The surface this binder covers is a patchwork. A greasy ridge runs from a helix into the loop after it, a strand edge offers both backbone and small side chains, and acidic residues are dotted around the rim. It belongs to a polyketide cyclase/dehydrase, or perhaps one domain of it. The binder is a 69-residue minibinder that meets this surface with two helices, two strands and the loops beside them.

Target sequence: MNTVTVSRTVDASPETVRDAMRDIEPFVRSAGFDAVAVDGETVRVANDVDPASVELTLELVEDPDADLAYEQREGIFESMRTEYAVTSTADGSEVTAATTFALDVALVGDLLDATVIERQRRAELSAQFDWLEGRCESDGRGEGST

Starting binder sequence: ESAAEEFIRMLEDYFRSRGLEYTIYEDDDEIRVRVYNPRTGKTYRFTFRVNDYDADDLFQKFYVSLIVQ

Folding the sequences together gives this model.
């Protein structure tokens, strides 16, 4: 079981950041998925690295300690859960994401080092925070958002 | 032996050596793979388009799919 935690300061109010995160499809897509489809509480994501295609199904879950949380229902991990929390700072907000996962050792074996997967998870979370910053900064400057 | 047949054999050897159950379908230009780990009850699915690739390329792409997921 491995946990990756990423934090970022965002120059926007907590409620502005939370509102941006509620736009699930682009927020999840910003992690780098080629396809994202939202159907109620289910989020289907896919990466196509031609000639391979890998899909995951995520479920949005309620968590009193998180502003957004989801778990893998079906995918490459044995288990995976990601949680996001937004807190106030003096100048805006701090967003923290924590992803906890277990690899299926029989499937991945010695082909993959867990540190490689941790690096990939960290890059995905960082990309989502880059998206949040851009989304919130555009709104904060009074430029209409799309 | 075609590249697709060789790739399928490589996958079968890989899954069998790891105690995984599998079903592999070849349909037109695709190979669809379903893998089941009986110890965890988890199922994994992969799809590969096989045109223009040799078996070693396909197996490397299988490896990449484990990383990118």
């Amino acid at each position: 079981m491995n946990t990756v935690t990423v934090s970022r300061t965002v120059d926007a109010s907590p409620e502005t950041v939370r509102d941006a995160m509620r736009d699930i499809e682009p927020f999840v897509r910003s992690a780098g998925f080629d396809a994202v489809a939202v159907d109620g509480e289910t989020v289907r994501v896919a990466n196509d690295v031609d000639p391979a295609s890998v899909e995951l199904t995520l479920e949005l879950v309620e968590d009193p300690d998180a502003d957004l949380a989801y778990e893998q229902r079906e995918g490459i991990f044995e288990s995976m859960r990601t949680e996001y929390a937004v807190t106030s700072t003096a100048d805006g907000s701090e967003v923290t994401a924590a992803t906890t996962f277990a690899l299926d050792v029989a499937l991945v074996g010695d082909l993959l080092d867990a540190t490689v997967i941790e690096r990939q998870r960290r890059a995905e979370l960082s990309a989502q925070f880059d998206w949040l910053e851009g989304r919130c900064e555009s709104d904060g400057r009074g430029e209409g958002s799309t | 032996e075609s590249a697709a047949e060789e790739f399928i054999r490589m996958l079968e050897d890989y899954f069998r050596s790891r105690g995984l159950e599998y079903t592999i379908y070849e349909d037109d230009d695709e190979i669809r793979v379903r893998v089941y780990n009986p110890r965890t009850g988890k199922t994994y699915r992969f799809t590969f388009r096989v045109n223009d690739y040799d078996a070693d390329d396909l197996f490397q792409k299988f490896y990449v799919s484990l990383i990118v997921q």

On the target, A106, L107 and V108 form the helical part of the ridge, and L111 and L112 continue it in a loop. The strand edge includes V49, A52, S53 and V54, with D50 and P51 in the loop between. E74, E78 and D104 supply negative charge, and I76 adds a greasy patch.

On the starting binder, L20 and L66 rest against the ridge. Y14 hydrogen-bonds to the backbone of L107, and N37 hydrogen-bonds to D104. R45 and R49 form salt bridges with E74 and D50, while Y53 reaches D50 and P51.

Every structure and every ranking here is a computed estimate drawn from predicted interfaces; none has been measured in the laboratory. Each variant is compared with the incumbent, the best design so far.

## Variant 1: positions 14, 49 and 67

Y14->K is in helix 1, R49->M in strand 3 and I67->R in the loop after helix 2. What happens when all three replacements are made together?

Result: The variant ranks worse, and the starting design remains the incumbent. Before the change, Y14 hydrogen-bonds to the backbone of L107, R49 pairs with D50, and I67 rests on L112. The prediction settles on no reliable placement for the new side chains. Methionine cannot replace arginine's charge beside D50, which may contribute, but the three effects cannot be separated.

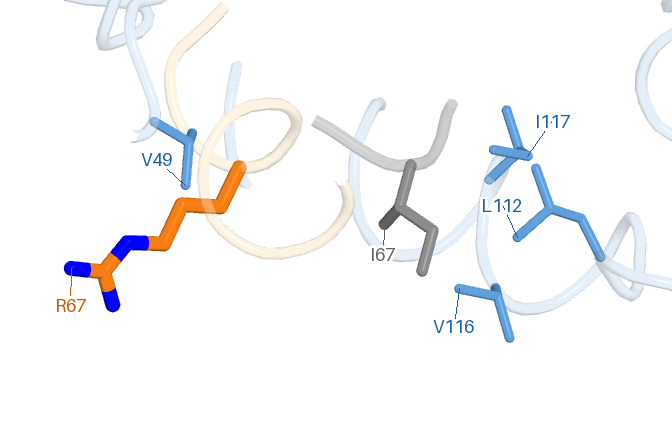
Close-up of I67->R laid onto the earlier design's pose, with the old side chain gray, the new one orange and target residues V49, L112, V116 and I117 blue. These views use one predicted model apiece and draw its polar contacts as dashes; the text follows the consensus of the predictions, so the two can differ.

## Variant 2: positions 42 and 66

K42->F puts an aromatic ring in strand 3, and L66->Y puts one in helix 2. Does the surface accept both?

Result: It ranks far worse, so the incumbent stays. K42 had hydrogen-bonded to the backbone of E78, and L66 had nestled against L107, V108 and L112. No dependable new pose emerges. Phenylalanine's side chain cannot make the lost hydrogen bond, a plausible part of the cost, though the share due to each replacement is unknown.

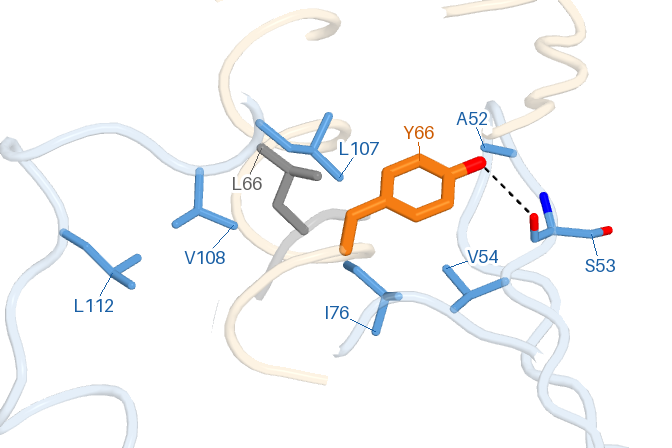
Close-up of L66->Y with target residues A52, S53, V54, I76, L107, V108 and L112.

## Variant 3: position 40

T40->I exchanges a small polar residue for a larger greasy one in the loop before strand 3. Is that worth anything by itself?

Result: The variant ranks about level with the incumbent, which is kept. T40 makes only slight contact with the target's E78 and D104, whereas I40 lies more firmly against both. The extra contact brings no clear predicted gain, perhaps because a greasy side chain has little to offer two acidic ones.

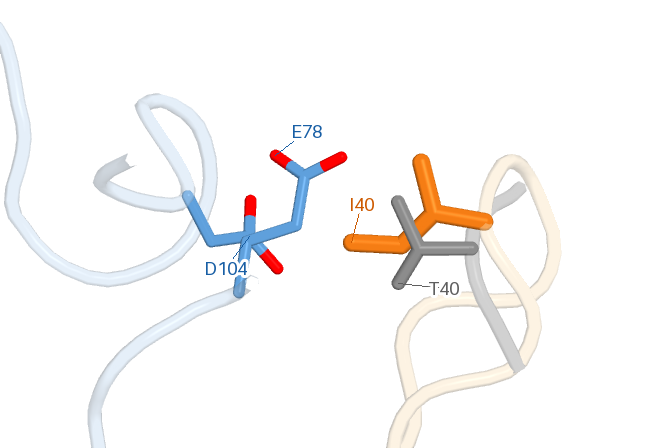
Close-up of T40->I with target residues E78 and D104.

## Variant 4: positions 18, 44 and 63

R18->K keeps a positive charge in helix 1, Y44->R adds one in strand 3, and Y63->S shortens a side chain in helix 2. How does the trio fare?

Result: Predicted binding ranks worse, and the incumbent is unchanged. R18 had touched A106. Y44 had covered G75, I76 and L107 while both touching and hydrogen-bonding to D104, and Y63 had contacted L111 and L112 and hydrogen-bonded to the backbone of L111. The new contacts cannot be read with confidence. Serine offers far less greasy surface than tyrosine, which may matter, but no single replacement can be blamed.

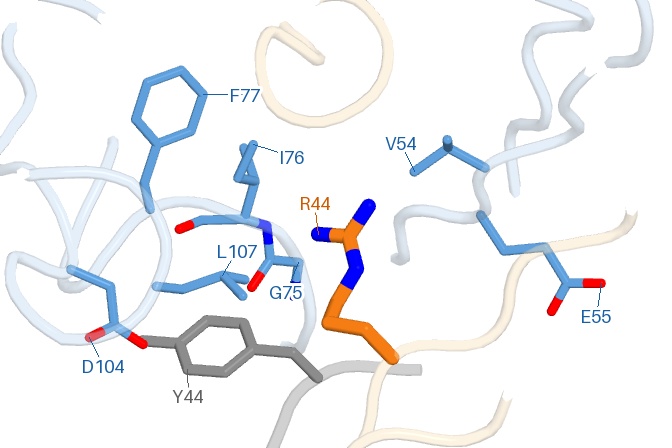
Close-up of Y44->R with target residues V54, E55, G75, I76, F77, D104 and L107.

## Variant 5: position 66

L66->V is a modest trim in helix 2, from one greasy side chain to a shorter one. Is greasiness enough here?

Result: Apparently not: this variant ranks worse, and the incumbent holds. L66 fills space against L107, V108 and L112, and the prediction gives V66 no trustworthy placement. As this is the only replacement, the loss belongs to it. The likely reason is size, since valine is smaller and reaches less far.

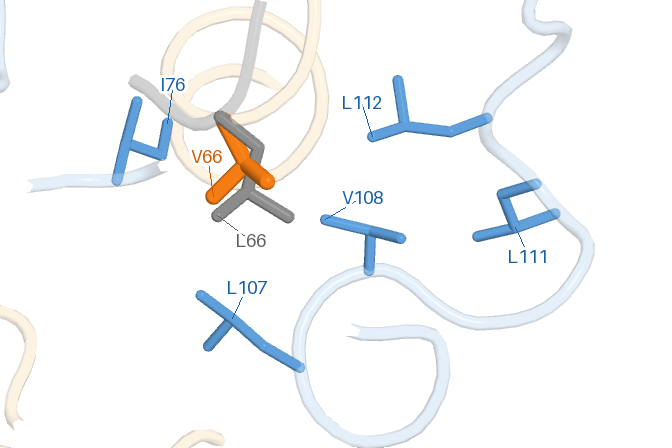
Close-up of L66->V with target residues I76, L107, V108, L111 and L112.

## Variant 6: position 20

L20->K places a charged side chain in the loop after helix 1. Can the target accommodate it?

Result: It ranks far worse, leaving the incumbent in place. L20 sits on A106 and L107, both nonpolar, and no clear pose appears for K20. The single replacement makes the inference fairly direct: a positive charge is probably poorly suited to a spot where the neighbors are greasy.

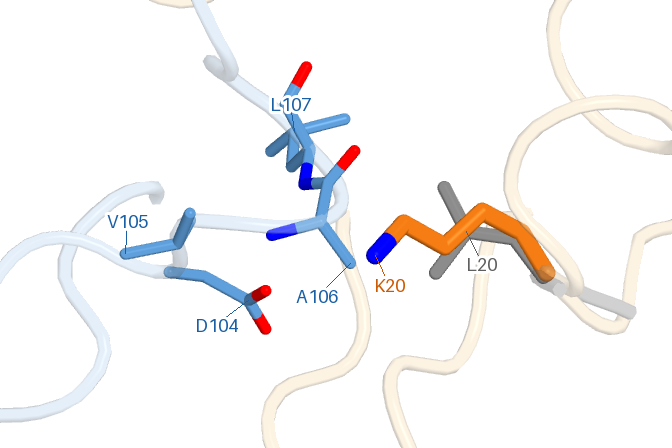
Close-up of L20->K laid onto the earlier design's pose, with target residues D104, V105, A106 and L107.

## Variant 7: positions 18 and 39

R18->Y brings an aromatic ring to helix 1, while R39->A removes a long charged side chain from a loop. What is the combined effect?

Result: This pair ranks far worse, and the incumbent survives. R18 had contacted A106, while R39 had no steady partner on the target. Neither new residue is placed confidently. Both replacements remove positive charge, which may weaken attraction to an acidic rim, but the contacts do not show which one matters.

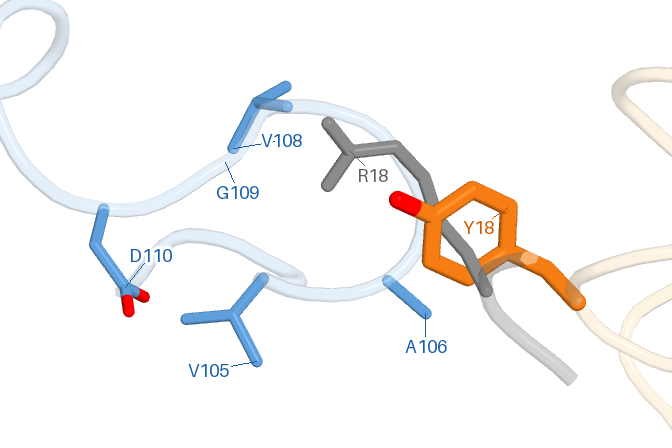
Close-up of R18->Y with target residues V105, A106, V108, G109 and D110.

## Variant 8: positions 18 and 69

R18->I makes helix 1 greasier, and Q69->R adds charge at the binder's last residue. Do they help?

Result: The variant ranks far worse and is set aside. R18 had lain against A106, and Q69 against I76 and F77. The new arrangement is too uncertain to interpret. An arginine may sit badly beside greasy I76 and F77, but the pairing leaves the cause open.

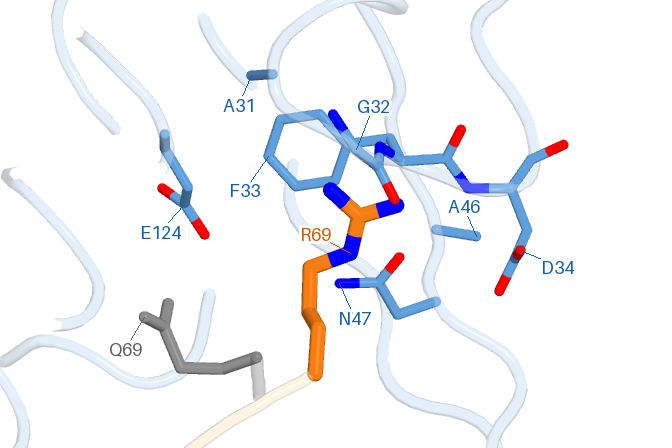
Close-up of Q69->R laid onto the earlier design's pose, with target residues A31, G32, F33, D34, A46, N47 and E124.

## Variant 9: position 53

Y53->N, in the loop before helix 2, keeps a polar side chain but drops the aromatic ring. Is polarity sufficient?

Result: It ranks worse, so the incumbent continues. Y53 both hydrogen-bonds to D50 and covers P51, while N53 has no reliably predicted contacts. Asparagine can still hydrogen-bond in principle, so the missing ring, with its broad surface for proline, is the likelier loss.

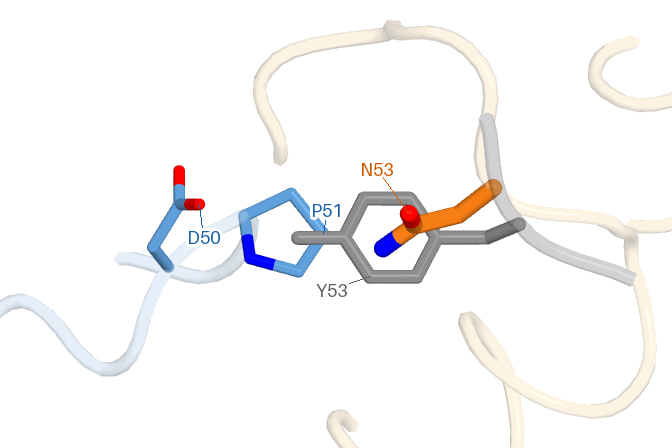
Close-up of Y53->N with target residues D50 and P51.

## Variant 10: positions 61 and 65

K61->A shortens a charged side chain in helix 2, and S65->V turns a small polar residue greasy one turn later. What do they do together?

Result: The variant ranks far better and becomes the incumbent. A61 still touches P51, as K61 did. S65 had only grazed A52 and V54, whereas V65 rests squarely on A52. Elsewhere, K42 now packs against E78, F46 reaches L107, and V64 meets V49. Valine's nonpolar surface plausibly suits this greasy strand edge, although the gain cannot be divided between the two replacements.

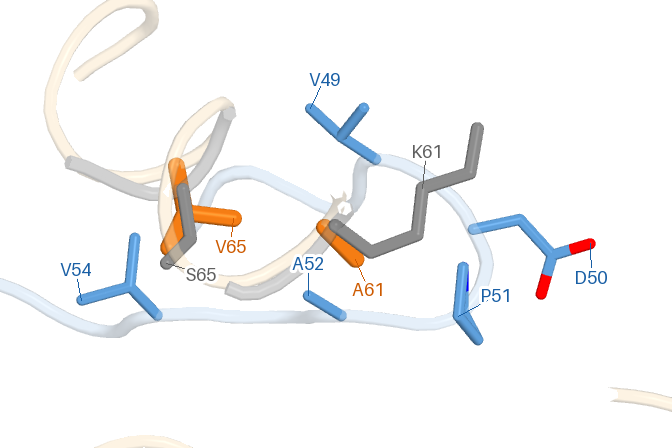
Close-up of S65->V and K61->A with target residues V49, D50, P51, A52 and V54.

## Variant 11: positions 40, 42 and 64

T40->I returns, now with K42->Q in strand 3 and V64->A in helix 2. Does the new setting change the answer?

Result: This one ranks better and takes over as the incumbent. I40 again lies against E78 and D104. Q42 keeps K42's contact with E78 and hydrogen-bonds to the backbone of R73 and E78, while A64 still touches V49. R18 gains a hydrogen bond to the backbone of A106, T43 meets E74, and R45 pairs backbone to backbone with E55. In exchange, F46 leaves L107, L66 leaves L112, and I67 leaves V116. Glutamine's ability to hydrogen-bond without a charge may help, but the trio shares the credit.

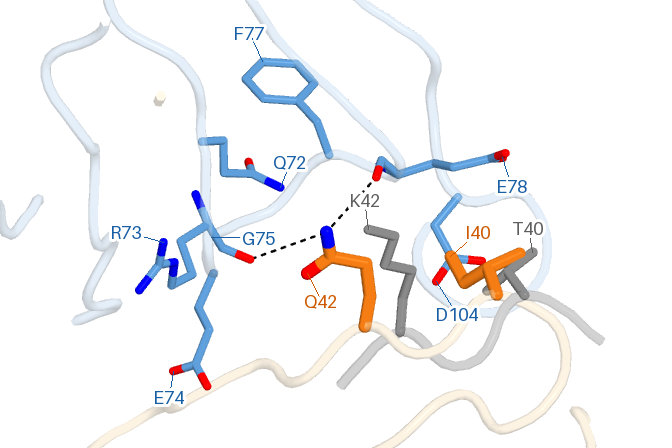
Close-up of K42->Q and T40->I with target residues Q72, R73, E74, G75, F77, E78 and D104.

## Variant 12: position 44

Y44->T replaces a large aromatic side chain in the middle of strand 3 with a small one that keeps a hydroxyl. Is the ring needed?

Result: The prediction says no: the variant ranks better and is the new incumbent. Y44 had covered G75, I76, D104 and L107 and hydrogen-bonded to D104. T44 gives up D104 but keeps the other three, and it hydrogen-bonds to the backbone of G75. Nearby, T43 pairs backbone to backbone with G75, N37 rests on D104, and Q42 moves its packing from E78 to E74. R18 loses its hydrogen bond to the backbone of A106, and Q42 its bond to that of R73. A compact polar side chain may simply fit this strand better.

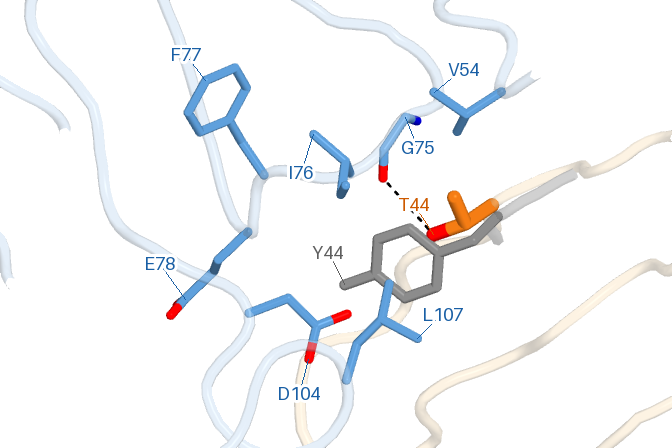
Close-up of Y44->T with target residues V54, G75, I76, F77, E78, D104 and L107.

## Variant 13: positions 14 and 63

Y14->I and Y63->A remove a tyrosine from each helix. Are those rings and hydroxyls dispensable?

Result: It ranks worse, and the incumbent stays. Y14's hydrogen bond to the backbone of L107 is lost, and I14 finds no lasting partner. A63 still touches L111, as Y63 did. R18 gains hydrogen bonds to the backbone of A106 and L107, and V65 reaches D48, but Q42 leaves E74 and L66 leaves I76. Isoleucine's side chain cannot hydrogen-bond, a probable factor, though Y63->A may also contribute.

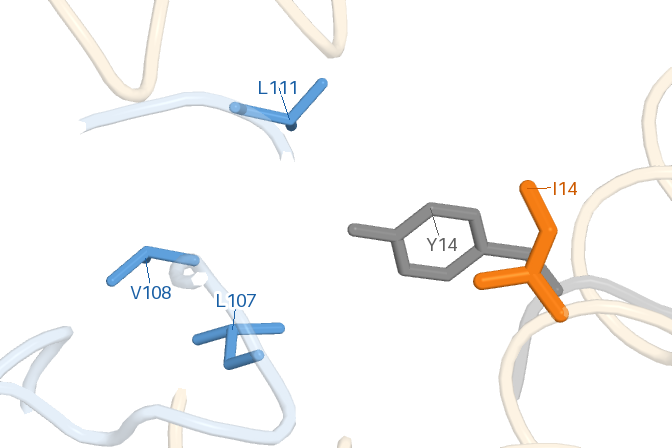
Close-up of Y14->I with target residues L107, V108 and L111.

## Variant 14: positions 62, 66 and 69

F62->L and L66->G shrink two side chains in helix 2, and Q69->A trims the last residue. How much can be taken away?

Result: Too much goes here; the variant ranks far worse and the incumbent remains. L66 had covered I76, L107 and L111, while G66 only skims I76, L112 and I117. F62 had brushed A52, and L62 brushes L111. Position 69 trades a backbone hydrogen bond to Q120 for contact with I76. New contacts from R18 to the backbone of A106 and from V35 to L107 do not compensate. Glycine has no side chain to fill the greasy site, a likely contributor among three.

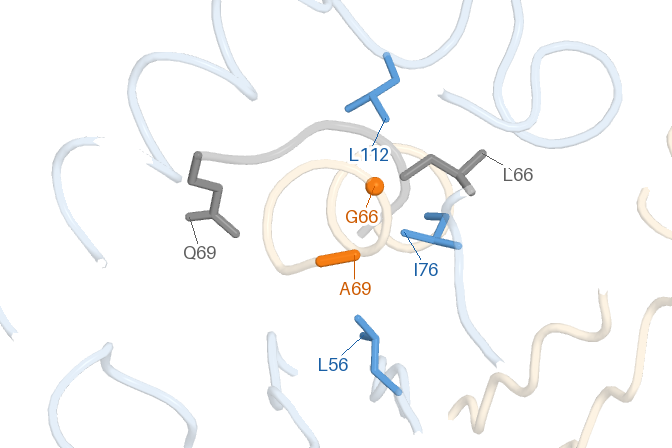
Close-up of Q69->A and L66->G, the old binder laid onto the new pose, with target residues L56, I76 and L112.

## Variant 15: position 69

Q69->S shortens the polar side chain at the binder's end. Does it matter alone?

Result: Hardly: the variant ranks about equal, and the incumbent is retained. The backbone hydrogen bond from Q69 to Q120 disappears, while S69 rests on I76 and L66 gains V108. These exchanges may roughly balance.

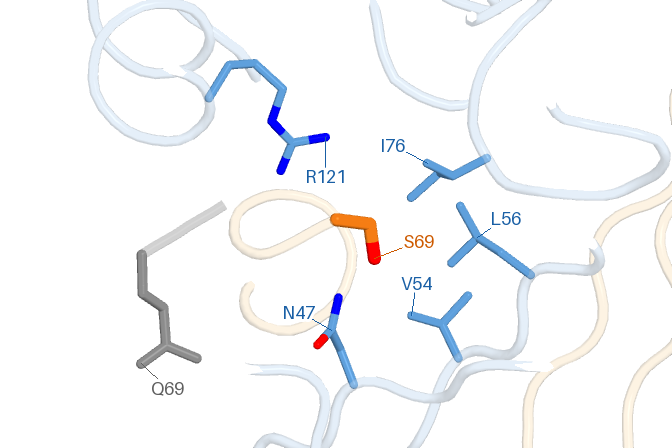
Close-up of Q69->S, the old binder laid onto the new pose, with target residues N47, V54, L56, I76 and R121.

## Variant 16: position 37

N37->Y puts a bulky aromatic residue in strand 2. Is bigger better beside the acidic rim?

Result: No; it ranks far worse, and the incumbent stands. N37 both hydrogen-bonds to D104 and rests on it, but Y37 keeps only the packing. I40 also leaves D104, and Q42 and T43 stop packing on E74. New polar links appear, from R39 to E78, Q42 to Q72 and T43 to E74, yet the ranking still falls. Tyrosine's bulk probably disturbs a site that suits a small polar residue.

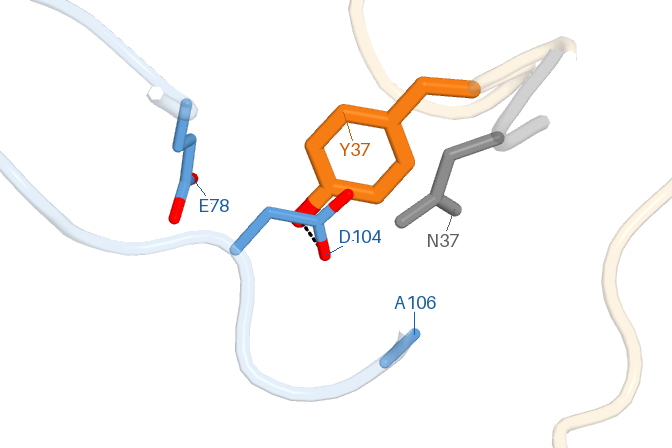
Close-up of N37->Y with target residues E78, D104 and A106.

## Variant 17: positions 48 and 65

F48->W enlarges an aromatic residue in strand 3, and V65->I extends a greasy one in helix 2. Is there room for more?

Result: The pair ranks about the same, so the incumbent is kept. W48 touches A52 just as F48 did. I65 holds V65's contacts with V49, A52, S53 and V54 and adds D48. Residue 69 gains a backbone hydrogen bond to R121, but A61 loses P51. Both replacements preserve greasy character, which may be why little changes.

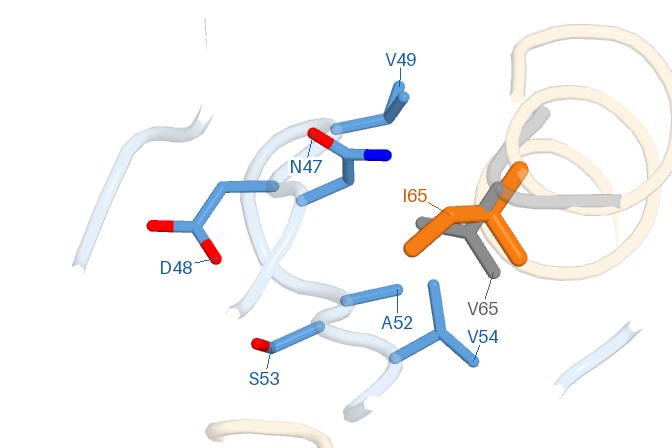
Close-up of V65->I with target residues N47, D48, V49, A52, S53 and V54.

## The best design and what the target wants

The best design is the variant made by Y44->T, which also carries T40->I, K42->Q, K61->A, V64->A and S65->V. It ranks far better than the start.

Final binder sequence: ESAAEEFIRMLEDYFRSRGLEYTIYEDDDEIRVRVYNPRIGQTTRFTFRVNDYDADDLFQAFYAVLIVQ

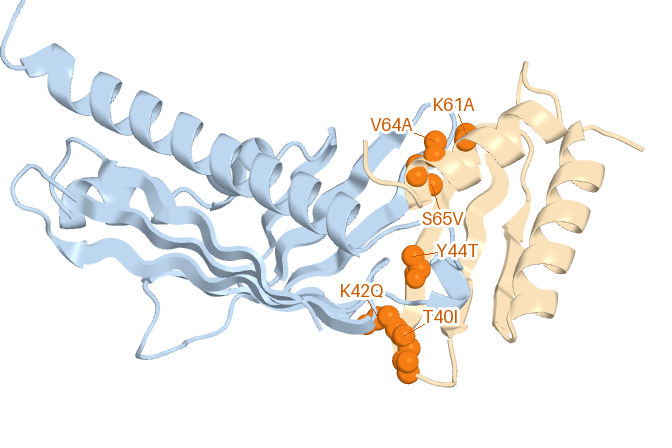
The whole final complex, with the target pale blue, the binder pale orange and the side chains that differ from the start shown as orange spheres.

The predictions favor greasy side chains of the right size against the ridge. L20 belongs on A106 and L107, where lysine is strongly disfavored. Position 66 wants leucine: valine alone is worse, and tyrosine and glycine both appear in variants that fall far behind. Along the strand edge, valine at position 65 looks favorable, though it arrived with K61->A. Isoleucine there and tryptophan at position 48 seem tolerated, but they were tried only together.

Near the acidic rim and G75, compact polar residues do well. N37 should stay small and hydrogen-bond to D104, T44 outperforms tyrosine, and Q42 is promising, though it was tested only in company. Y53 should keep its ring over P51. Y14 probably earns its place through L107's backbone, but both of its replacements came with others.

R45 and R49 offer charge to E74 and D50; R45 was never varied, and R49 only within a group. R18 also looks worth keeping, with the same caution. Position 69 tolerates serine. Above all, the predictions advise against charge at position 20 on the greasy ridge, bulk at position 37, and trimming L66.